The target was bacterial thioredoxin.

Target sequence: MIDVKDMDEYLGLIKSSKAVCALFTAQWCPDCQALKPIMPDLEEEYKEVCDFISLDRDAFIDLCQEKDIYGIPSFIVFQDGLELGRFVSKDAKTKAEIDAFLKKTLKI

Starting binder: GNPENMTERELEREARRLRRQILAAIAYAKGAYRRYLEERARAESKEEVDRAYARELRPNADLQSELMQRDIAVARELRRLRAARQ

The two are predicted to dock like this:
Amino acid sequence: MIDVKDMDEYLGLIKSSKAVCALFTAQWCPDCQALKPIMPDLEEEYKEVCDFISLDRDAFIDLCQEKDIYGIPSFIVFQDGLELGRFVSKDAKTKAEIDAFLKKTLKI
Amino acid sequence: GNPENMTERELEREARRLRRQILAAIAYAKGAYRRYLEERARAESKEEVDRAYARELRPNADLQSELMQRDIAVARELRRLRAARQ
Repeated sequence: MIDVKDMDEYLGLIKSSKAVCALFTAQWCPDCQALKPIMPDLEEEYKEVCDFISLDRDAFIDLCQEKDIYGIPSFIVFQDGLELGRFVSKDAKTKAEIDAFLKKTLKI
Repeated sequence: GNPENMTERELEREARRLRRQILAAIAYAKGAYRRYLEERARAESKEEVDRAYARELRPNADLQSELMQRDIAVARELRRLRAARQ
């Protein structure tokens, strides 16, 4: 998973013709850290249809304001620079919930 | 107050205030996370981990979420007012 460093990299990655799932996260966030062991499984399961990138919410505060990302961990799926769907809240998220979100958003 | 009842100047002042508060809450989170990790390392059950989370991290996480929600609302109203001047 690519850890995004700045806005230029973010903007380039979300323009991909392959879907890109952005994870908004922070190191201080235990719910975000709880996702670390399950993310490799998700990346492998969806590798043919979706790439995964991560953004540090604290480094991307302005983007989070613009995209209405008020809580973490949160996911937004992009394709061709367009938002396909989002799973945004302050709540912990389970692998099953993320699977359901991805399947619905990617129409699989 | 409601951002819808605020002037553009008031909203700009509020946005600056909110950003300062958000950055302060982020800075506070480093110490809170360290204390949480220490308590988690000593925890002998899921219940103890949950209590450590509730004590050390949840109040700051809730504050950050509240601040972000208001920051988003203020920013949205500012964009609305500025677009209306076109």

All structures and binding effects here were computed, and experiments might show something different.

Two replacements were made in the starting binder's second helix: alanine 52 to serine and alanine 61 to threonine. Neither alanine had steady contact with the target. The predicted outcome for binding was an improvement, and this design became the reference, the base for further replacements. Ser52 made no steady contact and Thr61 only grazed target Lys90. Binder Tyr53 gained a hydrogen bond to target Asp31, which may have helped, although binder Arg58 now lay near the like charge of Lys90.

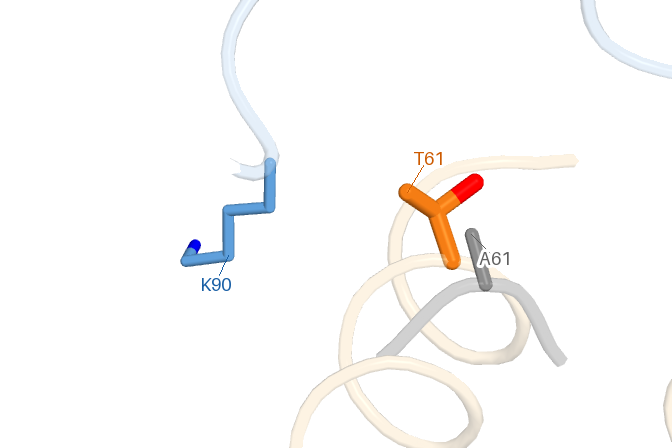
Alanine 61 to threonine beside target Lys90, with the old side chain gray, the new one orange and the target blue. Here and below, any dashes link polar atoms that lie close in one sampled model; a bond that most other predictions lack is treated as absent in the text.

The next change was isoleucine 72 to glutamate with alanine 75 to serine. Both old residues lay against target Gln65, and the isoleucine also met Asp68 and Tyr70. The modelled hold on the target was far looser. No reliable pose emerged, possibly because glutamate put a negative charge beside target Asp68.

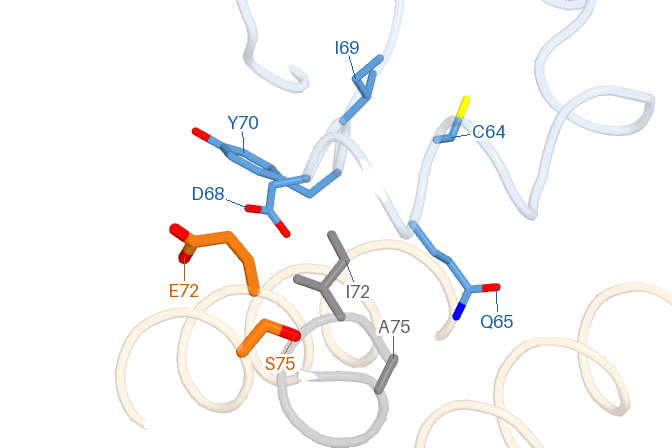
Isoleucine 72 to glutamate and alanine 75 to serine, near target Gln65, Asp68 and Tyr70.

Isoleucine 72 to phenylalanine, at the same patch, was paired with arginine 79 to lysine, where the arginine had brushed target Gln65. If tested, this design was expected to come out behind the reference. Phe72 additionally reached target Cys64 and Ile69, while Lys79 had no steady partner. The contacts did not clearly explain the decline.

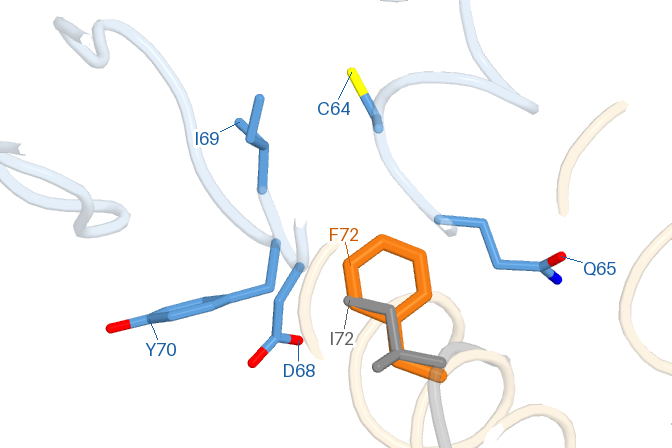
Isoleucine 72 to phenylalanine among target Cys64, Gln65, Asp68, Ile69 and Tyr70.

Three replacements came together: arginine 19 to glutamine, aspartate 62 to tyrosine and alanine 75 to leucine. Arg19, on the binder's first helix, had rested on target Ile61 and formed a salt bridge with target Asp62. The binder's own Asp62 had paired with target Lys90, and its Ala75 had touched target Gln65. The predicted outcome was a large decline, with no dependable pose. Losing the salt bridges may have contributed.

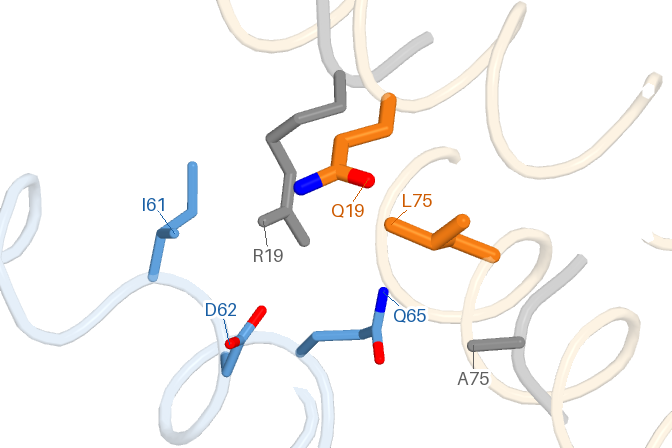
Arginine 19 to glutamine and alanine 75 to leucine, overlaid on the reference pose near target Ile61, Asp62 and Gln65.

The change was isoleucine 22 to leucine with alanine 75 to glutamate. The isoleucine had skimmed target Ile61, and the alanine had met target Gln65. The computed hold was neither tighter nor looser, so the reference stayed. Leu22 settled against Ile61 and Glu75 kept the Gln65 contact, but binder Asp71 lost its hydrogen bond to that glutamine. Gains and losses may have cancelled.

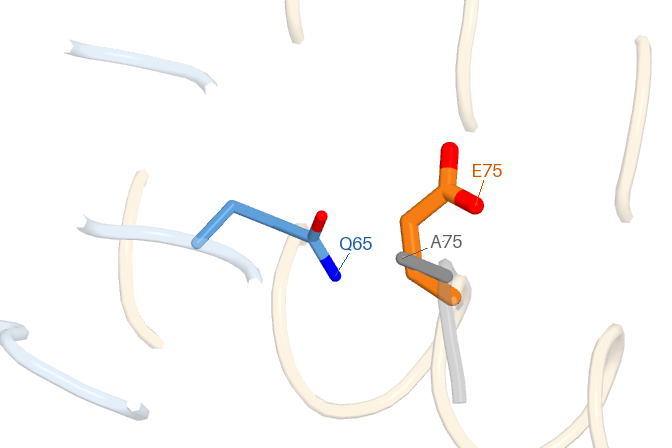
Alanine 75 to glutamate beside target Gln65.

Arginine 19 to phenylalanine came with arginine 58 to leucine. The former arginine had engaged target Ile61 and Asp62, and the latter had sat near target Lys90. The design was expected to fall far behind the reference. Its placement was uncertain, perhaps because phenylalanine could not pair with the target's aspartate.

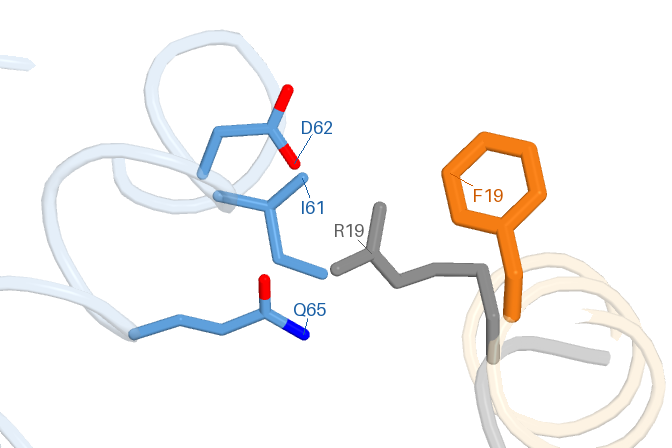
Arginine 19 to phenylalanine near target Ile61, Asp62 and Gln65.

The binder next received arginine 19 to threonine, facing target Ile61 and Asp62, and tyrosine 33 to histidine, where the tyrosine had covered target Trp28 and Pro30. The predicted outcome was a steep decline. No pose could be trusted, and either the missing charge or the smaller, more polar ring could have been responsible.

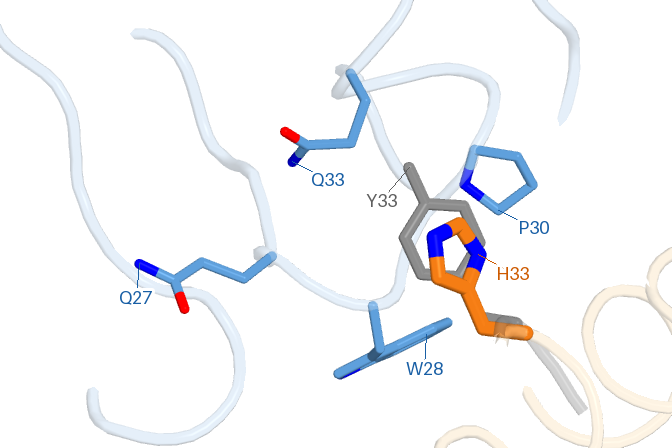
Tyrosine 33 to histidine, overlaid on the reference pose near target Trp28 and Pro30.

The change combined glutamine 64 to tyrosine, serine 65 to tryptophan and aspartate 71 to asparagine. The old residues had hydrogen-bonded to the target's Arg57, Tyr70 backbone and Gln65 respectively, with the glutamine also touching Trp28 and the serine Lys90. The modelled hold was much looser. Tyr64 and Asn71 kept their hydrogen bonds, but Trp65 traded the backbone bond for packing, and binder Tyr53 lost its bond to target Asp31. The larger rings may have disturbed the fit.

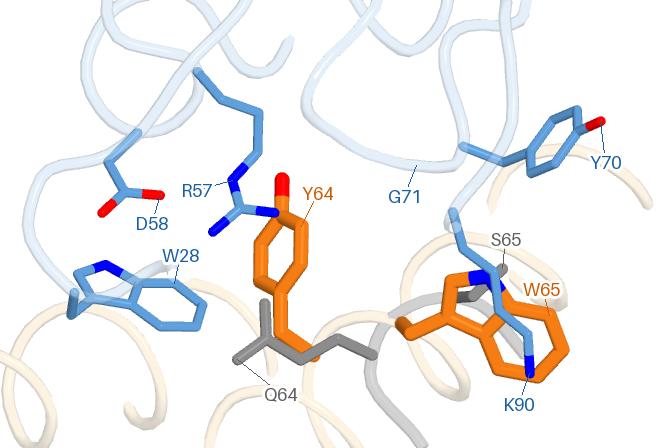
Glutamine 64 to tyrosine and serine 65 to tryptophan, near target Trp28, Arg57, Tyr70 and Lys90.

Arginine 19 to tryptophan and arginine 58 to glutamine again altered the partner of target Asp62 and the neighbour of target Lys90. In a test, this design was expected to trail the reference badly. It found no convincing pose, consistent with aromatic bulk being a poor substitute for the salt bridge.

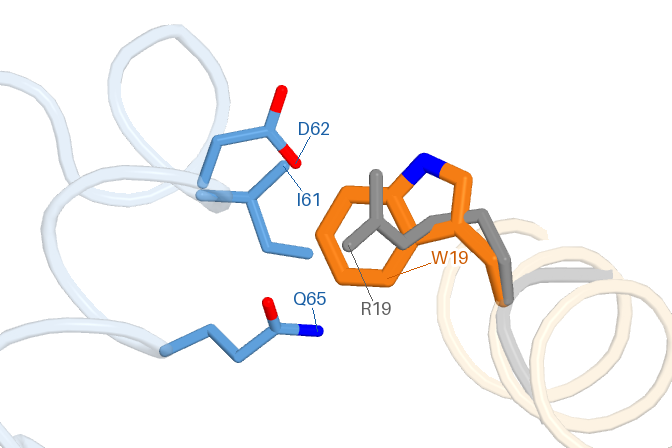
Arginine 19 to tryptophan, overlaid on the reference pose near target Ile61 and Asp62.

The replacements were alanine 75 to threonine, against target Gln65, and arginine 76 to isoleucine, at a salt bridge with target Asp68. The computed outcome for binding was a large decline. Neither new residue kept steady contact, and binder Arg19, Tyr33 and Tyr53 lost contacts too. Removing the charge pair was a plausible cause.

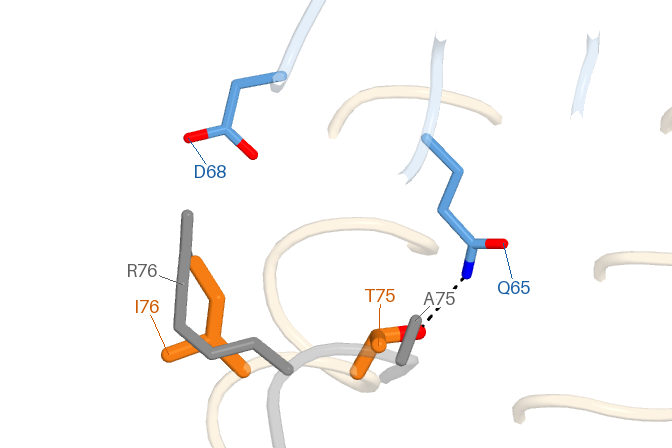
Alanine 75 to threonine and arginine 76 to isoleucine, near target Gln65 and Asp68.

The change was isoleucine 26 to histidine with isoleucine 72 to leucine. The first isoleucine had leaned on target Asp58, the second on target Gln65, Asp68 and Tyr70. The predicted hold was far looser. Without a reliable pose, added polarity at 26 and altered branching at 72 both remained possible reasons.

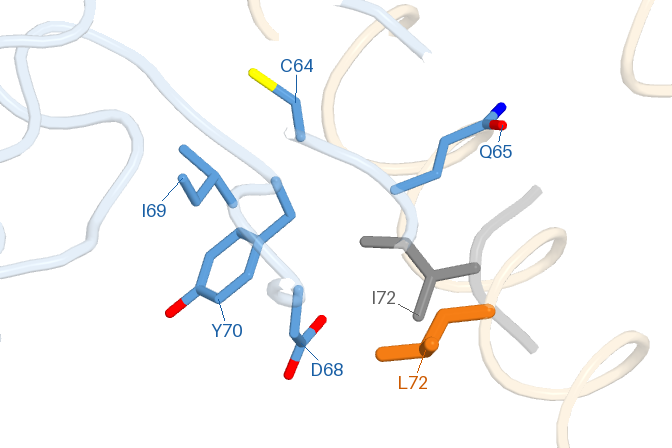
Isoleucine 72 to leucine near target Gln65, Asp68 and Tyr70.

One design combined leucine 57 to valine, aspartate 62 to valine and isoleucine 72 to valine. On the target, the leucine had touched Pro30, the aspartate had paired with Lys90, and the isoleucine had met Gln65, Asp68 and Tyr70. It was predicted to come out ahead and became the reference. Val57 kept its contact, Val62 lay against target Lys90, and Val72 no longer reached target Tyr70, whose backbone also lost its bond to binder Ser65. New packing by binder Tyr36 on target Pro30 and binder Thr61 on Lys90 may have helped offset those losses.

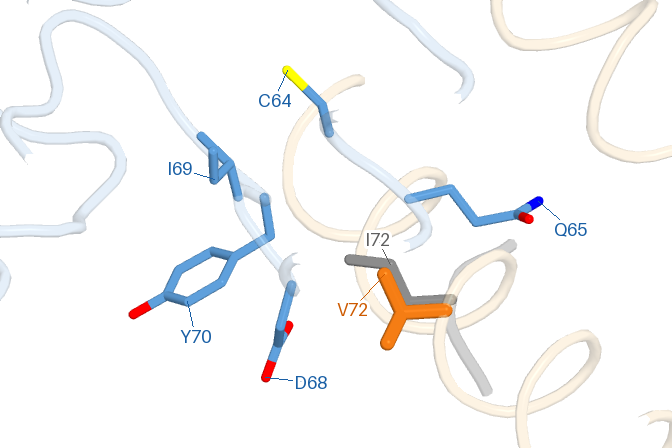
Isoleucine 72 to valine near target Gln65, Asp68 and Tyr70.

This reference received tyrosine 33 to lysine and glutamine 64 to tyrosine. Both old residues had flanked target Trp28, with the tyrosine also touching Pro30 and the glutamine bonding to Arg57. The predicted outcome was a large decline. The pose was unresolved, possibly because packing around the target's tryptophan was disrupted.

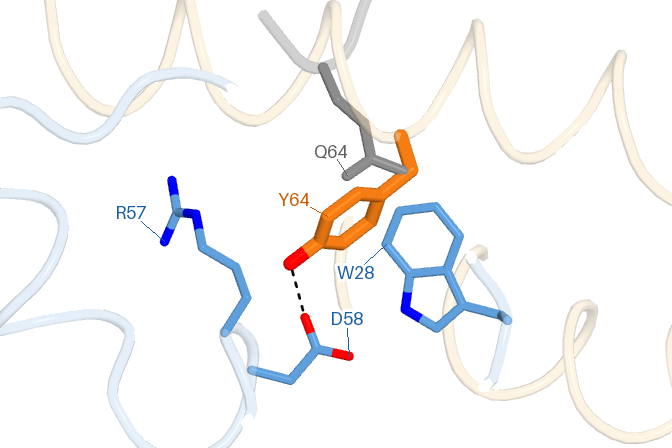
Glutamine 64 to tyrosine near target Trp28, Arg57 and Asp58.

The change was arginine 19 to glutamine, opposite target Ile61 and Asp62, with alanine 75 to glycine, opposite target Gln65. The modelled hold was much looser, and no dependable pose appeared. The lost salt bridge was again a suspect, though glycine could also have destabilized the helix.

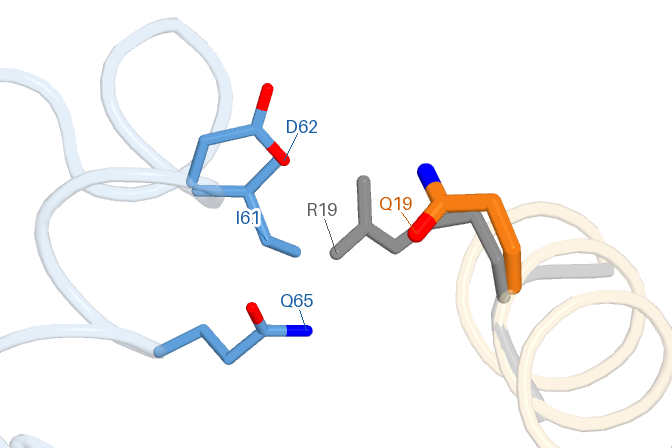
Arginine 19 to glutamine, overlaid on the reference pose near target Ile61 and Asp62.

Methionine 68 to leucine accompanied aspartate 71 to alanine. The methionine had spanned target Ile61, Cys64 and Tyr70, and the aspartate had hydrogen-bonded to target Gln65. If tested, the design was expected to finish far behind the reference. Leu68 missed Cys64, and Ala71 touched Gln65 without the bond, suggesting that reach, polarity or both mattered.

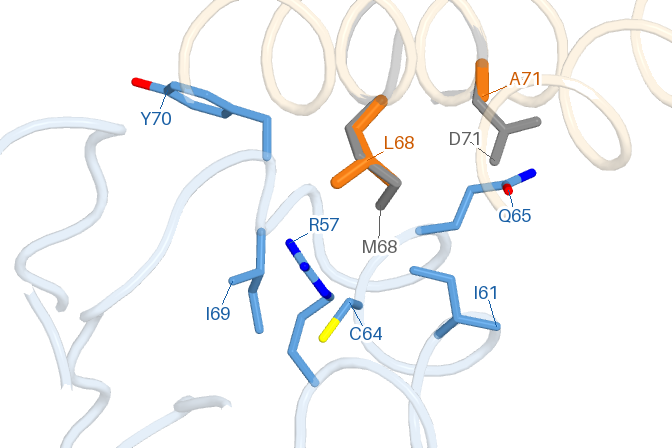
Methionine 68 to leucine and aspartate 71 to alanine, near target Ile61, Cys64, Gln65 and Tyr70.

The replacements were isoleucine 26 to leucine, against target Trp28 and Asp58, and valine 62 to isoleucine, against target Lys90. The predicted outcome was a sharp decline. Leu26 kept its partners, but Ile62 had no steady contact and binder Ala29 left target Trp28. Small differences in shape may have unsettled nearby packing.

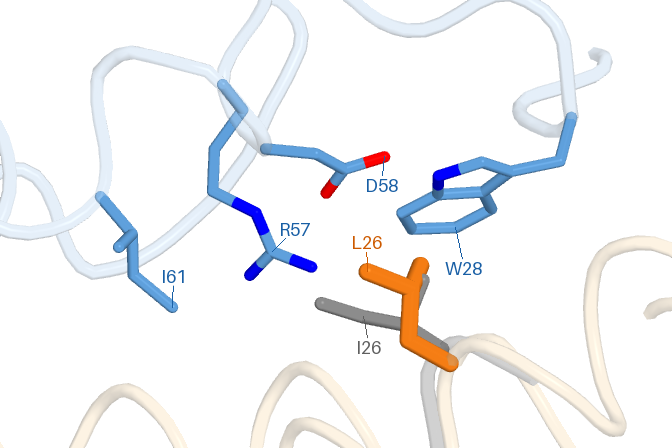
Isoleucine 26 to leucine near target Trp28, Arg57, Asp58 and Ile61.

The change was isoleucine 26 to leucine again, at target Trp28 and Asp58, now with glutamine 69 to asparagine, at target Tyr70. The computed hold was far looser. The binder shifted, its Asn69 met target Lys90 instead, and its Leu26, Ala29, Lys30 and Tyr33 all lacked contact with Trp28. Losing that packing probably hurt, though neither replacement was isolated.

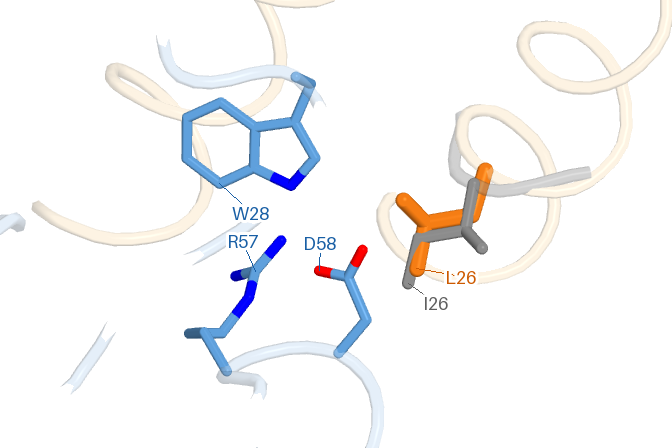
Isoleucine 26 to leucine near target Trp28 and Asp58, with the reference binder overlaid on the new pose.

Isoleucine 26 to asparagine, glutamine 64 to phenylalanine and aspartate 71 to tyrosine came together. On the target, the isoleucine had touched Trp28 and Asp58, the glutamine Trp28 and Arg57, and the aspartate Gln65. The design was expected to land far behind the reference. Asn26 hydrogen-bonded to target Trp28 and Tyr71 to target Asp62, but the bonds from position 64 to Arg57 and from 71 to Gln65 were gone. The new bonds apparently did not compensate.

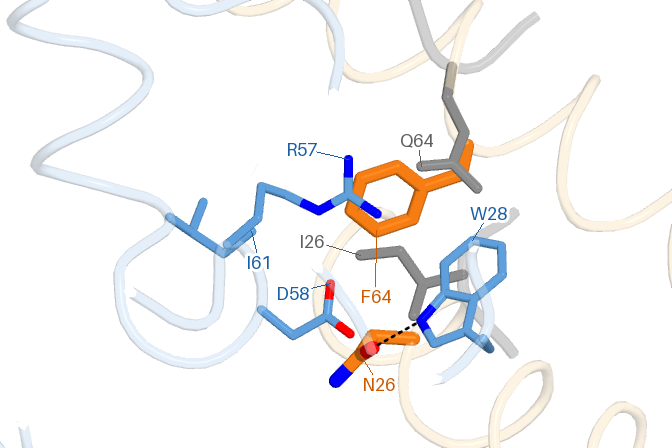
Glutamine 64 to phenylalanine and isoleucine 26 to asparagine, near target Trp28, Arg57 and Asp58.

Two replacements restored starting residues: valine 57 to leucine, at target Pro30, and valine 72 to isoleucine, at target Gln65 and Asp68. The predicted outcome for binding was an improvement, and the design became the reference. Leu57 added contact with target Trp28, Ile72 regained target Tyr70, and binder Tyr53 hydrogen-bonded to the Trp28 backbone. The longer side chains probably filled the interface better.

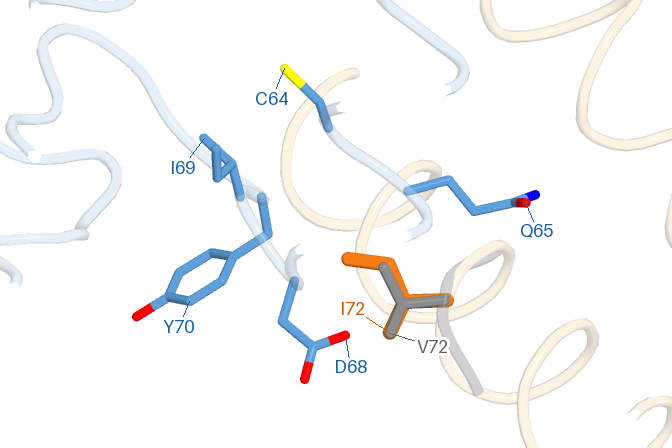
Valine 72 to isoleucine near target Gln65, Asp68 and Tyr70.

That design was the best overall, predicted to bind far better than the start: GNPENMTERELEREARRLRRQILAAIAYAKGAYRRYLEERARAESKEEVDRSYARELRPNTVLQSELMQRDIAVARELRRLRAARQ

It retained alanine 52 to serine, alanine 61 to threonine and aspartate 62 to valine. Only Val62 separated it from the first improved design, so that replacement earned credit of its own. The final interface was modelled with confidence, but Val62 was not among its main contacts, leaving the reason unclear.

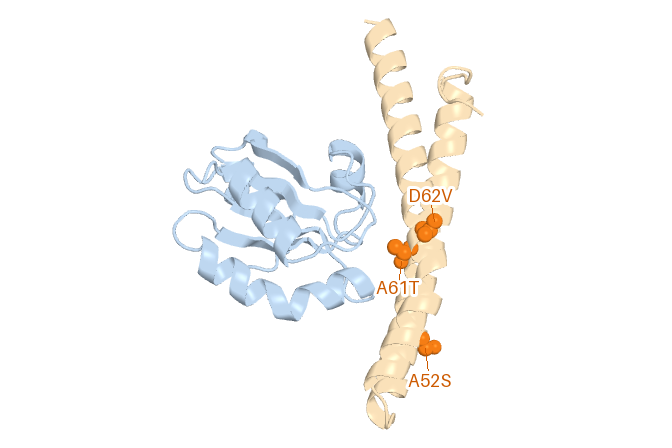
The final complex, with the target pale blue, the binder pale orange and the replaced side chains as orange spheres.

The predictions favored a binder that surrounded target Trp28 and Pro30 with small Ala29, aromatic Tyr33 and Tyr53, and aliphatic Leu57, with Ile26 nearby on target Asp58. They also favored flexible Met68 and branched Ile72 across target Ile61, Cys64, Gln65 and Tyr70. Around this packing, binder Arg19 and Arg76 supplied positive charges for target Asp62 and Asp68, while binder Gln64, Ser65 and Asp71 supplied hydrogen bonds to the target's Arg57, Tyr70 backbone and Gln65. Not every salt bridge was worth keeping, since valine was preferred to aspartate at binder position 62.

The predictions went against every design that replaced binder Arg19 or Ile26, put an aromatic ring at 64 or 65, or placed glutamate, phenylalanine or leucine at 72. Those replacements always came with others, so they marked choices to avoid without establishing individual causes.